# Antibody Fv variants against a MafI family immunity protein

The target was a MafI family immunity protein from a viral metagenome.

Target sequence (residues cited without a prefix): MKVTNTDLLKNRYKYSIDILEQNIVENHLDEKILLATQKLTPEFCVKYILDLDIEGGGEESYIFDVCYILGFQKHITEKELMDLIST

Starting Fv (heavy chain HC and light chain LC, each numbered sequentially): VH: EVQLVQSGAEVKKPGESLKISCKGSGYNVILKAIGWVRQMPGKGLEWMGDIFLLLSDTYYSEKFKVQVTISADKSISTAYLQWSSLKASDTAMYYCARQYSPIRMELRYWGQGTLVTVSS VL: DIVMTQTPLSLSVTPGQPASISCRSSQSLLDNKGKNLLHWYLQKPGQSPQLLIYEASKRFEGVPDRFSGSGSGTDFTLKISRVEAEDVGVYYCMQSYTRPLTFGQGTKVEIK

Predicted starting complex, target first:
């Protein structure tokens, strides 16, 4: 199933995590749009959204840290995210 | 300071199994993807697939999907590339490389390579 | 799969002279954020590849400023303003727009 950023903006909480994973790389789904429109899992956020490493330079509009993610994804707890990234 | 250290060169016969390793250090290894790249003698670079260590999520290039297994042991920050039955055509240099992220996949840091020689 | 085509495949350069390598992709590498997902690597003789330029034009840390990248969409260029002896090796472009990641055939740069 093809999903675009336009589809995400039109359809709040519509797409399953499996569908989002199939499209995020192939259709270049925007991290902020995903956070704002879809219900994500802690694992999805850690893999695709979380960016604790700013190697890409200063043109990034947002820092996707734990606090930023939790501000959008109210069903996810800080403990869930931190437990995942703990080694 | 980012380092990827690969296991040593291997000389094998057709039909034998092999598992080579890539250990990362100097960064949070389990939060980054490690990709595998093949270079046949005198040839160019071929991306084989990658793994996101935290979740053991793998993606294979279709060409390599049934030829190799990519795996990881996140407790020791190590990715693996393995063959169940080597062929002479598997003779190549194999590199691991750290991708920036599962989305931003440029290969920023490379291991030293593992030469695999398969001859009868 | 996205096909990456490099030209020339071989280049002989007098030290101190400029060099230019072209890379063309079979589809656009420009993403929704305005980033060109095209990267340049150098493999010096007997060494692992090393990243030179990422996202078409950004120099990776430690890369001399005589290396520059340009282009957008399907056409990209790596330039070396003054080739030095240490710049010999094989140069590869690579796209990360979609999986599988694919490389160009390589351009061998030699000093004559």
């Amino acid at each position: 199933m093809k999903v675009t950023n336009t589809d995400l903006l039109k359809n709040r909480y519509k797409y399953s995590i499996d569908i989002l994973e199939q499209n995020i790389v192939e259709n270049h789904l925007d991290e902020k749009i995903l956070l704002a429109t879809q219900k994500l899992t802690p694992e999805f956020c850690v893999k695709y959204i979380l960016d604790l490493d700013i190697e890409g330079g200063g043109e990034e509009s947002y820092i996707f840290d734990v606090c930023y993610i939790l501000g959008f994804q109210k069903h996810i707890t800080e403990k869930e995210l931190m437990d995942l990234i703990s080694t | 300071e980012v380092q990827l250290v690969q296991s040593g060169a291997e000389v094998k016969k057709p039909g034998e199994s092999l598992k080579i390793s890539c250990k990362g250090s100097g960064y949070n290894v389990i939060l980054k993807a490690i990709g595998w790249v093949r270079q046949m003698p005198g040839k160019g670079l071929e991306w084989m697939g990658d793994i996101f260590l935290l979740l053991s999520d793998t993606y294979y290039s279709e060409k390599f999907k049934v030829q190799v297994t990519i795996s990881a042991d996140k407790s020791i920050s190590t990715a693996y590339l393995q063959w169940s039955s080597l062929k002479a055509s598997d003779t190549a240099m194999y590199y691991c490389a750290r991708q920036y992220s599962p989305i931003r996949m440029e290969l920023r840091y490379w291991g030293q390579g593992t030469l695999v020689t398969v001859s009868s | 799969d996205i096909v990456m085509t490099q030209t020339p495949l071989s280049l002989s350069v007098t030290p101190g002279q400029p060099a230019s390598i072209s890379c063309r992709s079979s589809q656009s590498l420009l993403d929704n954020k305005g980033k060109n997902l095209l990267h340049w690597y150098l493999q010096k003789p007997g060494q692992s590849p090393q990243l030179l330029i990422y996202e078409a034009s950004k120099r990776f840390e430690g890369v001399p400023d005589r290396f520059s990248g340009s282009g957008s969409g399907t056409d990209f260029t790596l330039k070396i303003s003054r080739v030095e002896a240490e710049d010999v090796g094989v140069y590869y472009c690579m796209q990360s727009y979609t999986r599988p990641l694919t490389f160009g055939q390589g351009t061998k740069v030699e000093i004559k």

All structures and effects on binding were computed, and are presumably reasonable estimates rather than measurements.

## 1. HC L31E/L54Y/L55R/Y100P

HC L31E/L54Y/L55R/Y100P greatly reduced predicted binding relative to the starting design. The three leucines had packed against I85, L84, E43 and K47, while HC Y100 had contacted E55 and hydrogen-bonded to the D53 backbone. The variant could not be placed reliably, so no single change could be blamed.

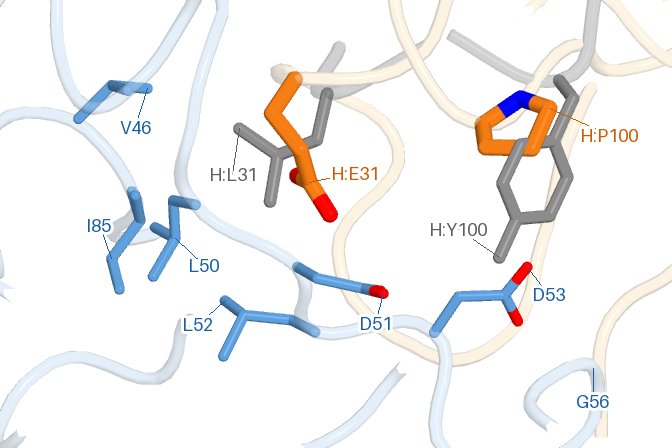
HC L31E/Y100P near D53 and I85, with old side chains gray, new ones orange and target residues blue. Dashes in these pictures mark polar contacts in a single prediction; the text follows the consensus of the predictions, so the two can differ.

## 2. HC R104N/R108V

HC R104N/R108V scored below the start, which remained the working design. HC R108 had formed a salt bridge with E55, whereas valine made no stable contact, and HC R98 also lost its bridge to E55. Neither residue at HC 104 engaged the target, suggesting that the cost came from lost charge pairing.

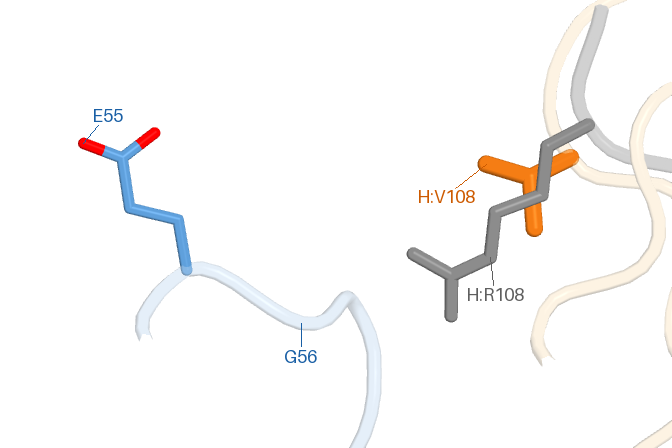
HC R108V beside E55 and G56.

## 3. HC I103L/M105R, LC D31N/Y97M

The calculation disfavored HC I103L/M105R with LC D31N/Y97M. All four positions kept their partners, and HC L103 additionally reached V25 and E31. Elsewhere, backbone hydrogen bonds rearranged and HC R108 lost its salt bridge to E55, so the penalty may have been indirect.

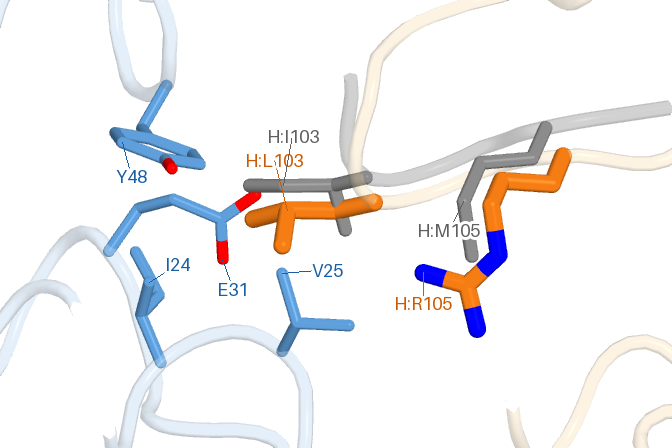
HC I103L/M105R with I24, V25, E31 and Y48.

## 4. HC F52L/Y100Q, LC Y54N

HC F52L/Y100Q with LC Y54N was predicted to destabilize the complex. Leucine at HC 52 preserved packing against K47, and LC 54 gave up only marginal contacts. HC Q100 merely grazed D51, lacking the tyrosine's hold on E55 and the D53 backbone, a plausible source of the decline.

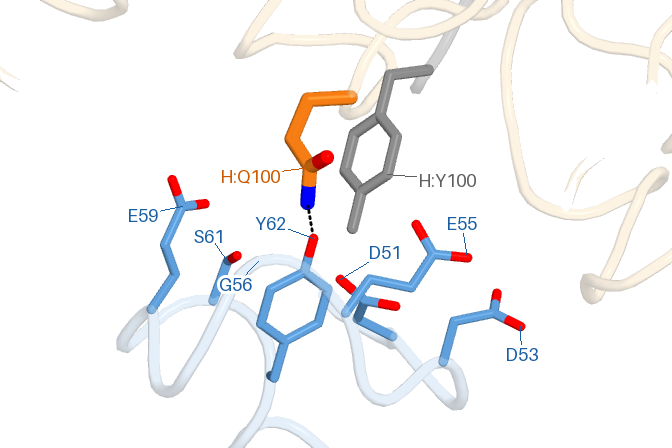
HC Y100Q near D51, D53 and E55.

## 5. HC R104S, LC Y97M

Predicted binding was reduced by HC R104S with LC Y97M. HC 104 still had no stable partner, and LC M97 retained both the packing and the main-chain hydrogen bond to H28. The changed sites did not explain the result, although other residues lost contacts with T87, D53 and Y48 as HC N28 engaged D53.

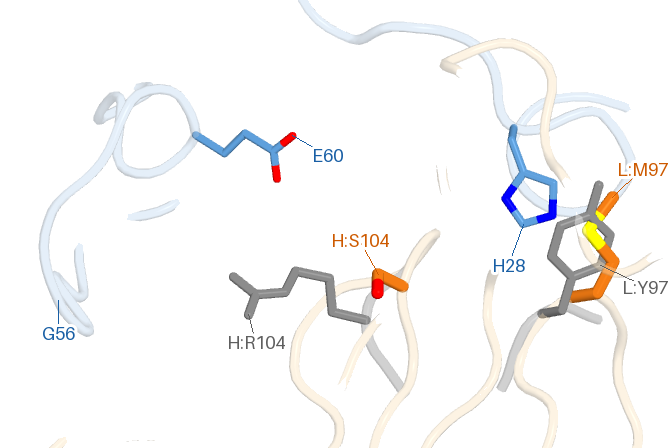
LC Y97M and HC R104S with H28, G56 and E60.

## 6. HC N28G/I30T/K32R/S101R

HC N28G/I30T/K32R/S101R improved predicted binding and became the working design. Where serine had made no stable contact, HC R101 formed a salt bridge with D51, and the bridge from HC 32 moved from D53 to E55. HC G28 and HC T30 only brushed the target.

The pose shifted, moving HC L31 from I85 to I54 and bringing HC Y109 against E55 as HC R108 lost its bridge there. Long, cationic side chains probably suited this acidic loop, though no change was tested alone.

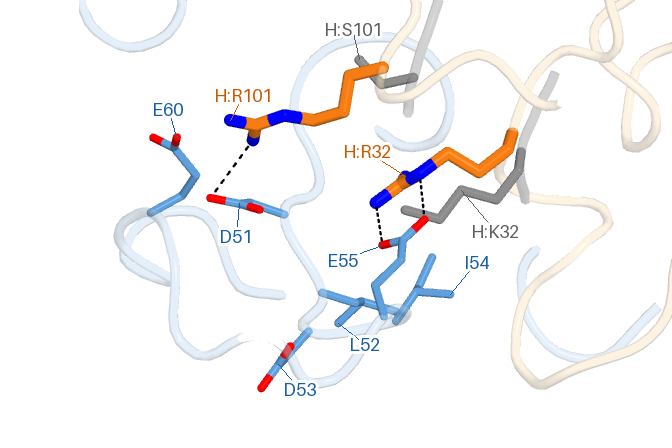
HC K32R/S101R with D51, D53 and E55.

## 7. HC G28N/T30I/R101S/I103T

HC G28N/T30I/R101S/I103T scored far below the working design. The three reversions restored packing against T87 but removed the D51 salt bridge, and threonine at HC 103 loosened the contact with I24. HC R32 was retained yet lost E55, suggesting that its pairing depended on the surrounding residues.

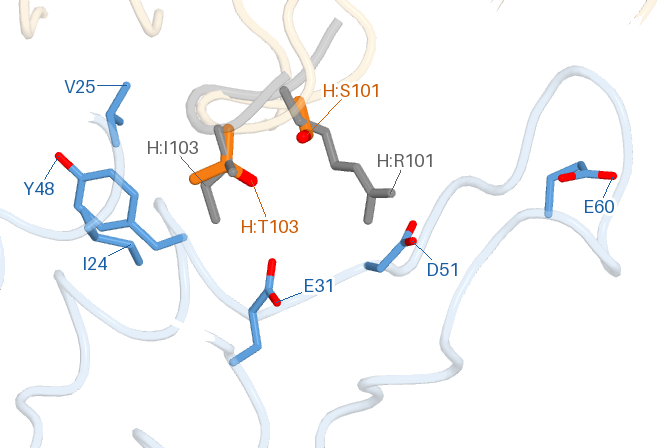
HC R101S/I103T with I24, Y48 and D51.

## 8. HC L55F/Y100K, LC T98S

The calculation favored HC L55F/Y100K with LC T98S, and all three changes were carried forward. Tyrosine at HC 100 had rested against E55 and E60, whereas lysine formed salt bridges with D51 and E60 and packed against Y62. HC F55 kept the contacts with E43 and K47, and HC R32 gained a hydrogen bond to the L52 backbone. Better charge pairing may have outweighed the hydrogen bond to E26 lost at LC 98.

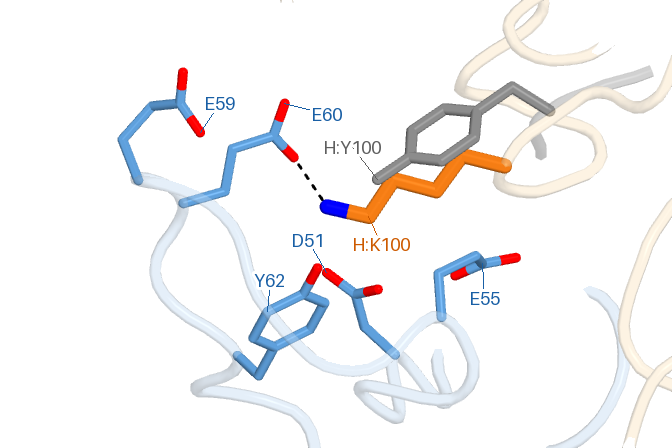
HC Y100K among D51, E55, E60 and Y62.

## 9. HC F52D/F55K, LC K33H

HC F52D/F55K with LC K33H was computed to be highly unfavorable. Both phenylalanines had packed against K47. In a shifted pose, HC D52 made no stable contact and HC K55 kept K47 but lost E43. LC 33 traded its E31 salt bridge for packing against N5, D30 and I33. Charged groups were probably poor substitutes for rings that could cover the hydrocarbon part of K47.

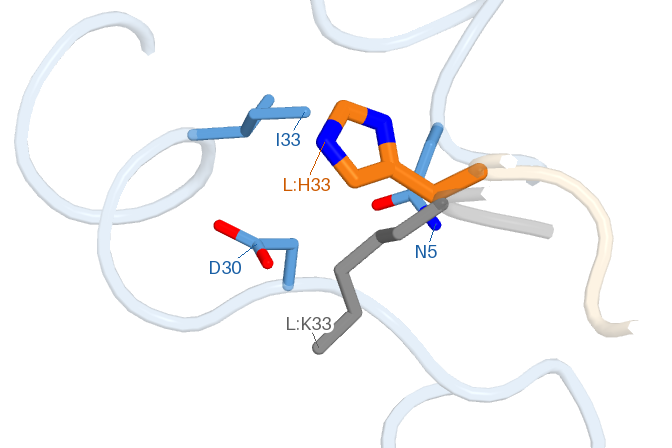
LC K33H near N5, D30 and I33, with the old binder overlaid on the new pose.

## 10. HC A33S/T58A

HC A33S/T58A scored above the working design and replaced it. Neither position made a stable target contact before or after, while HC K100 lost its bridge to E60 and HC I103 its packing against Y48. The contacts did not account for the gain.

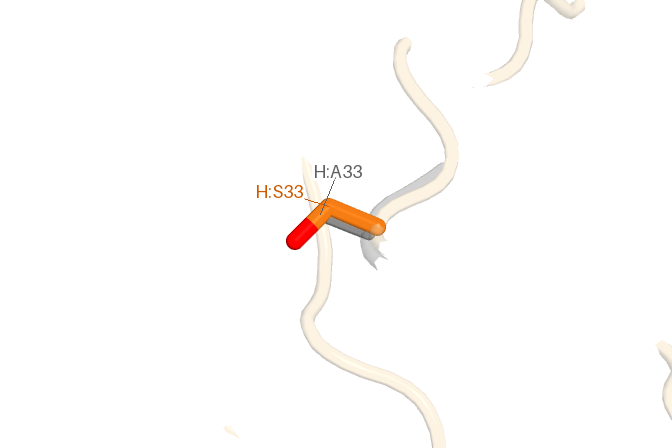
HC A33S, with no target residue near enough to be drawn.

## 11. HC G28E/R108K, LC D31S/R99E

Predicted binding was sharply reduced by HC G28E/R108K with LC D31S/R99E. The salt bridge from HC 108 switched from E59 to E55, and LC 31 lost its packing against H28. Neither new glutamate found a firm partner, and the added negative charge may have been poorly tolerated near an acidic surface.

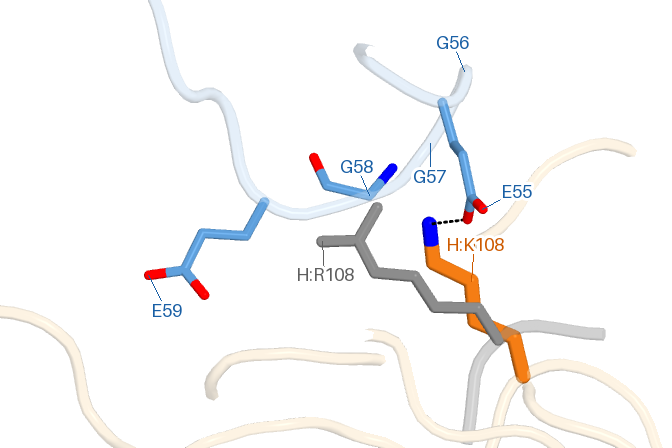
HC R108K beside the loop from E55 to E59.

## 12. HC V29F/I103Y, LC N32H/Y97S

HC V29F/I103Y with LC N32H/Y97S was strongly disfavored by the calculation. HC Y103 added hydrogen bonds to E31 and the Y48 backbone, and LC H32 gained D30 while losing the N27 backbone. LC S97 hydrogen-bonded to H28 without the former aromatic packing, and HC F29 found no partner. The new polar contacts apparently failed to offset the losses, which included backbone hydrogen bonds made by HC R32 and HC R101.

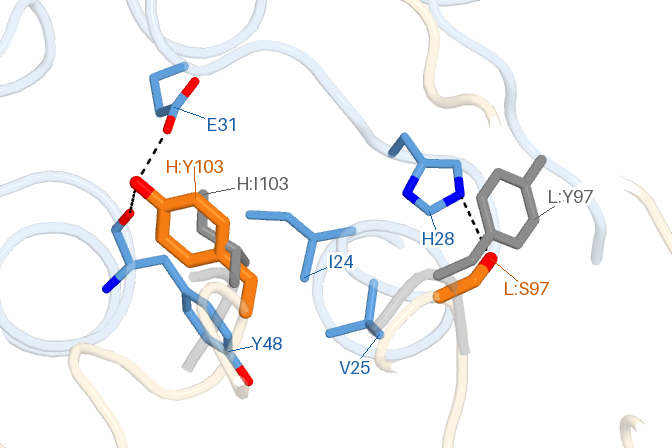
HC I103Y and LC Y97S with H28, E31 and Y48.

## 13. HC I103T, LC D31N

HC I103T with LC D31N left predicted binding essentially unchanged and was not adopted. Threonine kept I24 but lost E31, and asparagine packed against H28 as aspartate had. This tolerance suggested that the reversions, more than HC I103T, lay behind the drop in variant 7, although the backgrounds differed.

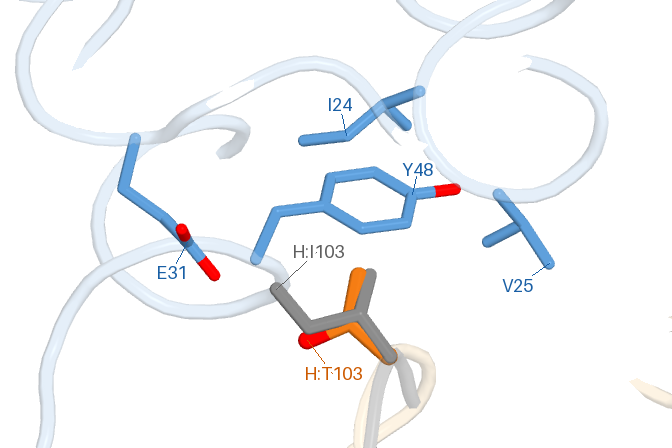
HC I103T near I24, V25, E31 and Y48.

## 14. HC L54F/K100R/R101Y

HC L54F/K100R/R101Y was predicted to destabilize the complex severely. HC L54 had been peripheral, but HC K100 had bridged D51 and E59, and HC R101 had bridged E31 and D51. Disruption of this cationic pair was a likely cause, though no reliable pose was available to check it.

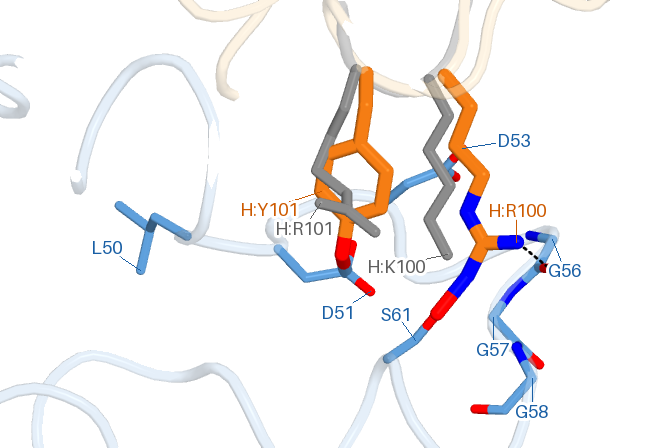
HC K100R/R101Y near L50, D51 and D53.

## 15. HC V29S, LC K33Q

HC V29S with LC K33Q scored below the working design. Glutamine replaced the lysine's E31 salt bridge with a hydrogen bond and lost its packing against D30, while HC 29 gave up a faint contact with I54. As in variant 9, the result was consistent with a preference for positive charge at LC 33.

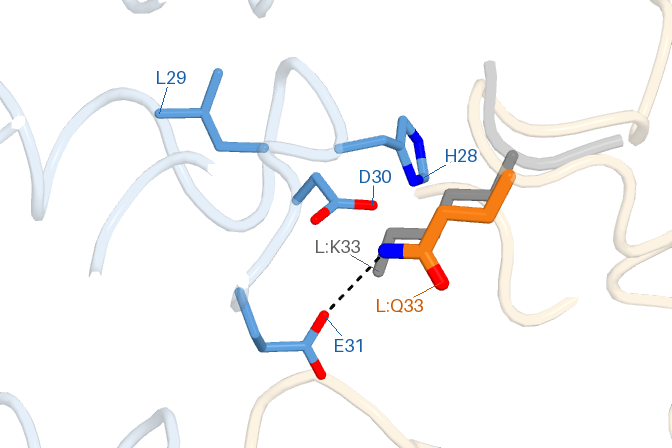
LC K33Q beside D30 and E31.

## 16. HC L31K/M105L

HC L31K/M105L greatly reduced predicted binding. Leucine at HC 31 had packed against I54 and I85, whereas lysine contacted L52 and I85. HC 105 still only grazed V25. Salt bridges from HC R101 to D51 and HC R108 to E59 disappeared, perhaps because a charge among nonpolar residues disturbed the fit along the loop.

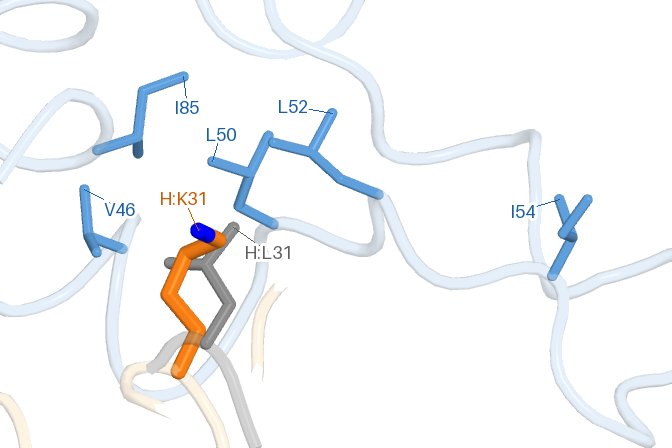
HC L31K among L52, I54 and I85.

## Final design and target preferences

Variant 10 was the best overall and scored far above the start, with a confidently predicted interface. It carried HC N28G/I30T/K32R/A33S/L55F/T58A/Y100K/S101R and LC T98S.

Final sequence: VH: EVQLVQSGAEVKKPGESLKISCKGSGYGVTLRSIGWVRQMPGKGLEWMGDIFLLFSDAYYSEKFKVQVTISADKSISTAYLQWSSLKASDTAMYYCARQKRPIRMELRYWGQGTLVTVSS VL: DIVMTQTPLSLSVTPGQPASISCRSSQSLLDNKGKNLLHWYLQKPGQSPQLLIYEASKRFEGVPDRFSGSGSGTDFTLKISRVEAEDVGVYYCMQSYSRPLTFGQGTKVEIK

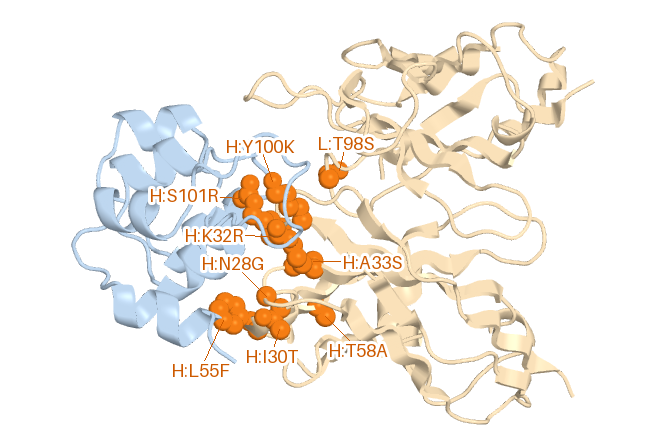
The final complex, with the target pale blue, the binder pale orange and side chains that differ from the start as orange spheres.

The predictions chiefly favored positive charge facing the target's acidic residues: HC K100 and HC R101 at D51, HC R32 and HC R98 at E55, HC K100 and HC R108 at E59, and HC R101 and LC K33 at E31. Around these, they favored nonpolar packing, with HC L31 against I54 and I85, HC F52 and HC F55 against K47, and LC Y97 against H28. LC N32 supplied hydrogen bonds to the target backbone, and a compact, branched residue at HC 103 sufficed for I24.

Disfavored variants removed these cationic groups, put charges at HC 31, 52 or 55, or added unpaired glutamates, and extra contacts alone did not ensure better predicted binding. Because changes were always made in combination, each positional preference remained an inference.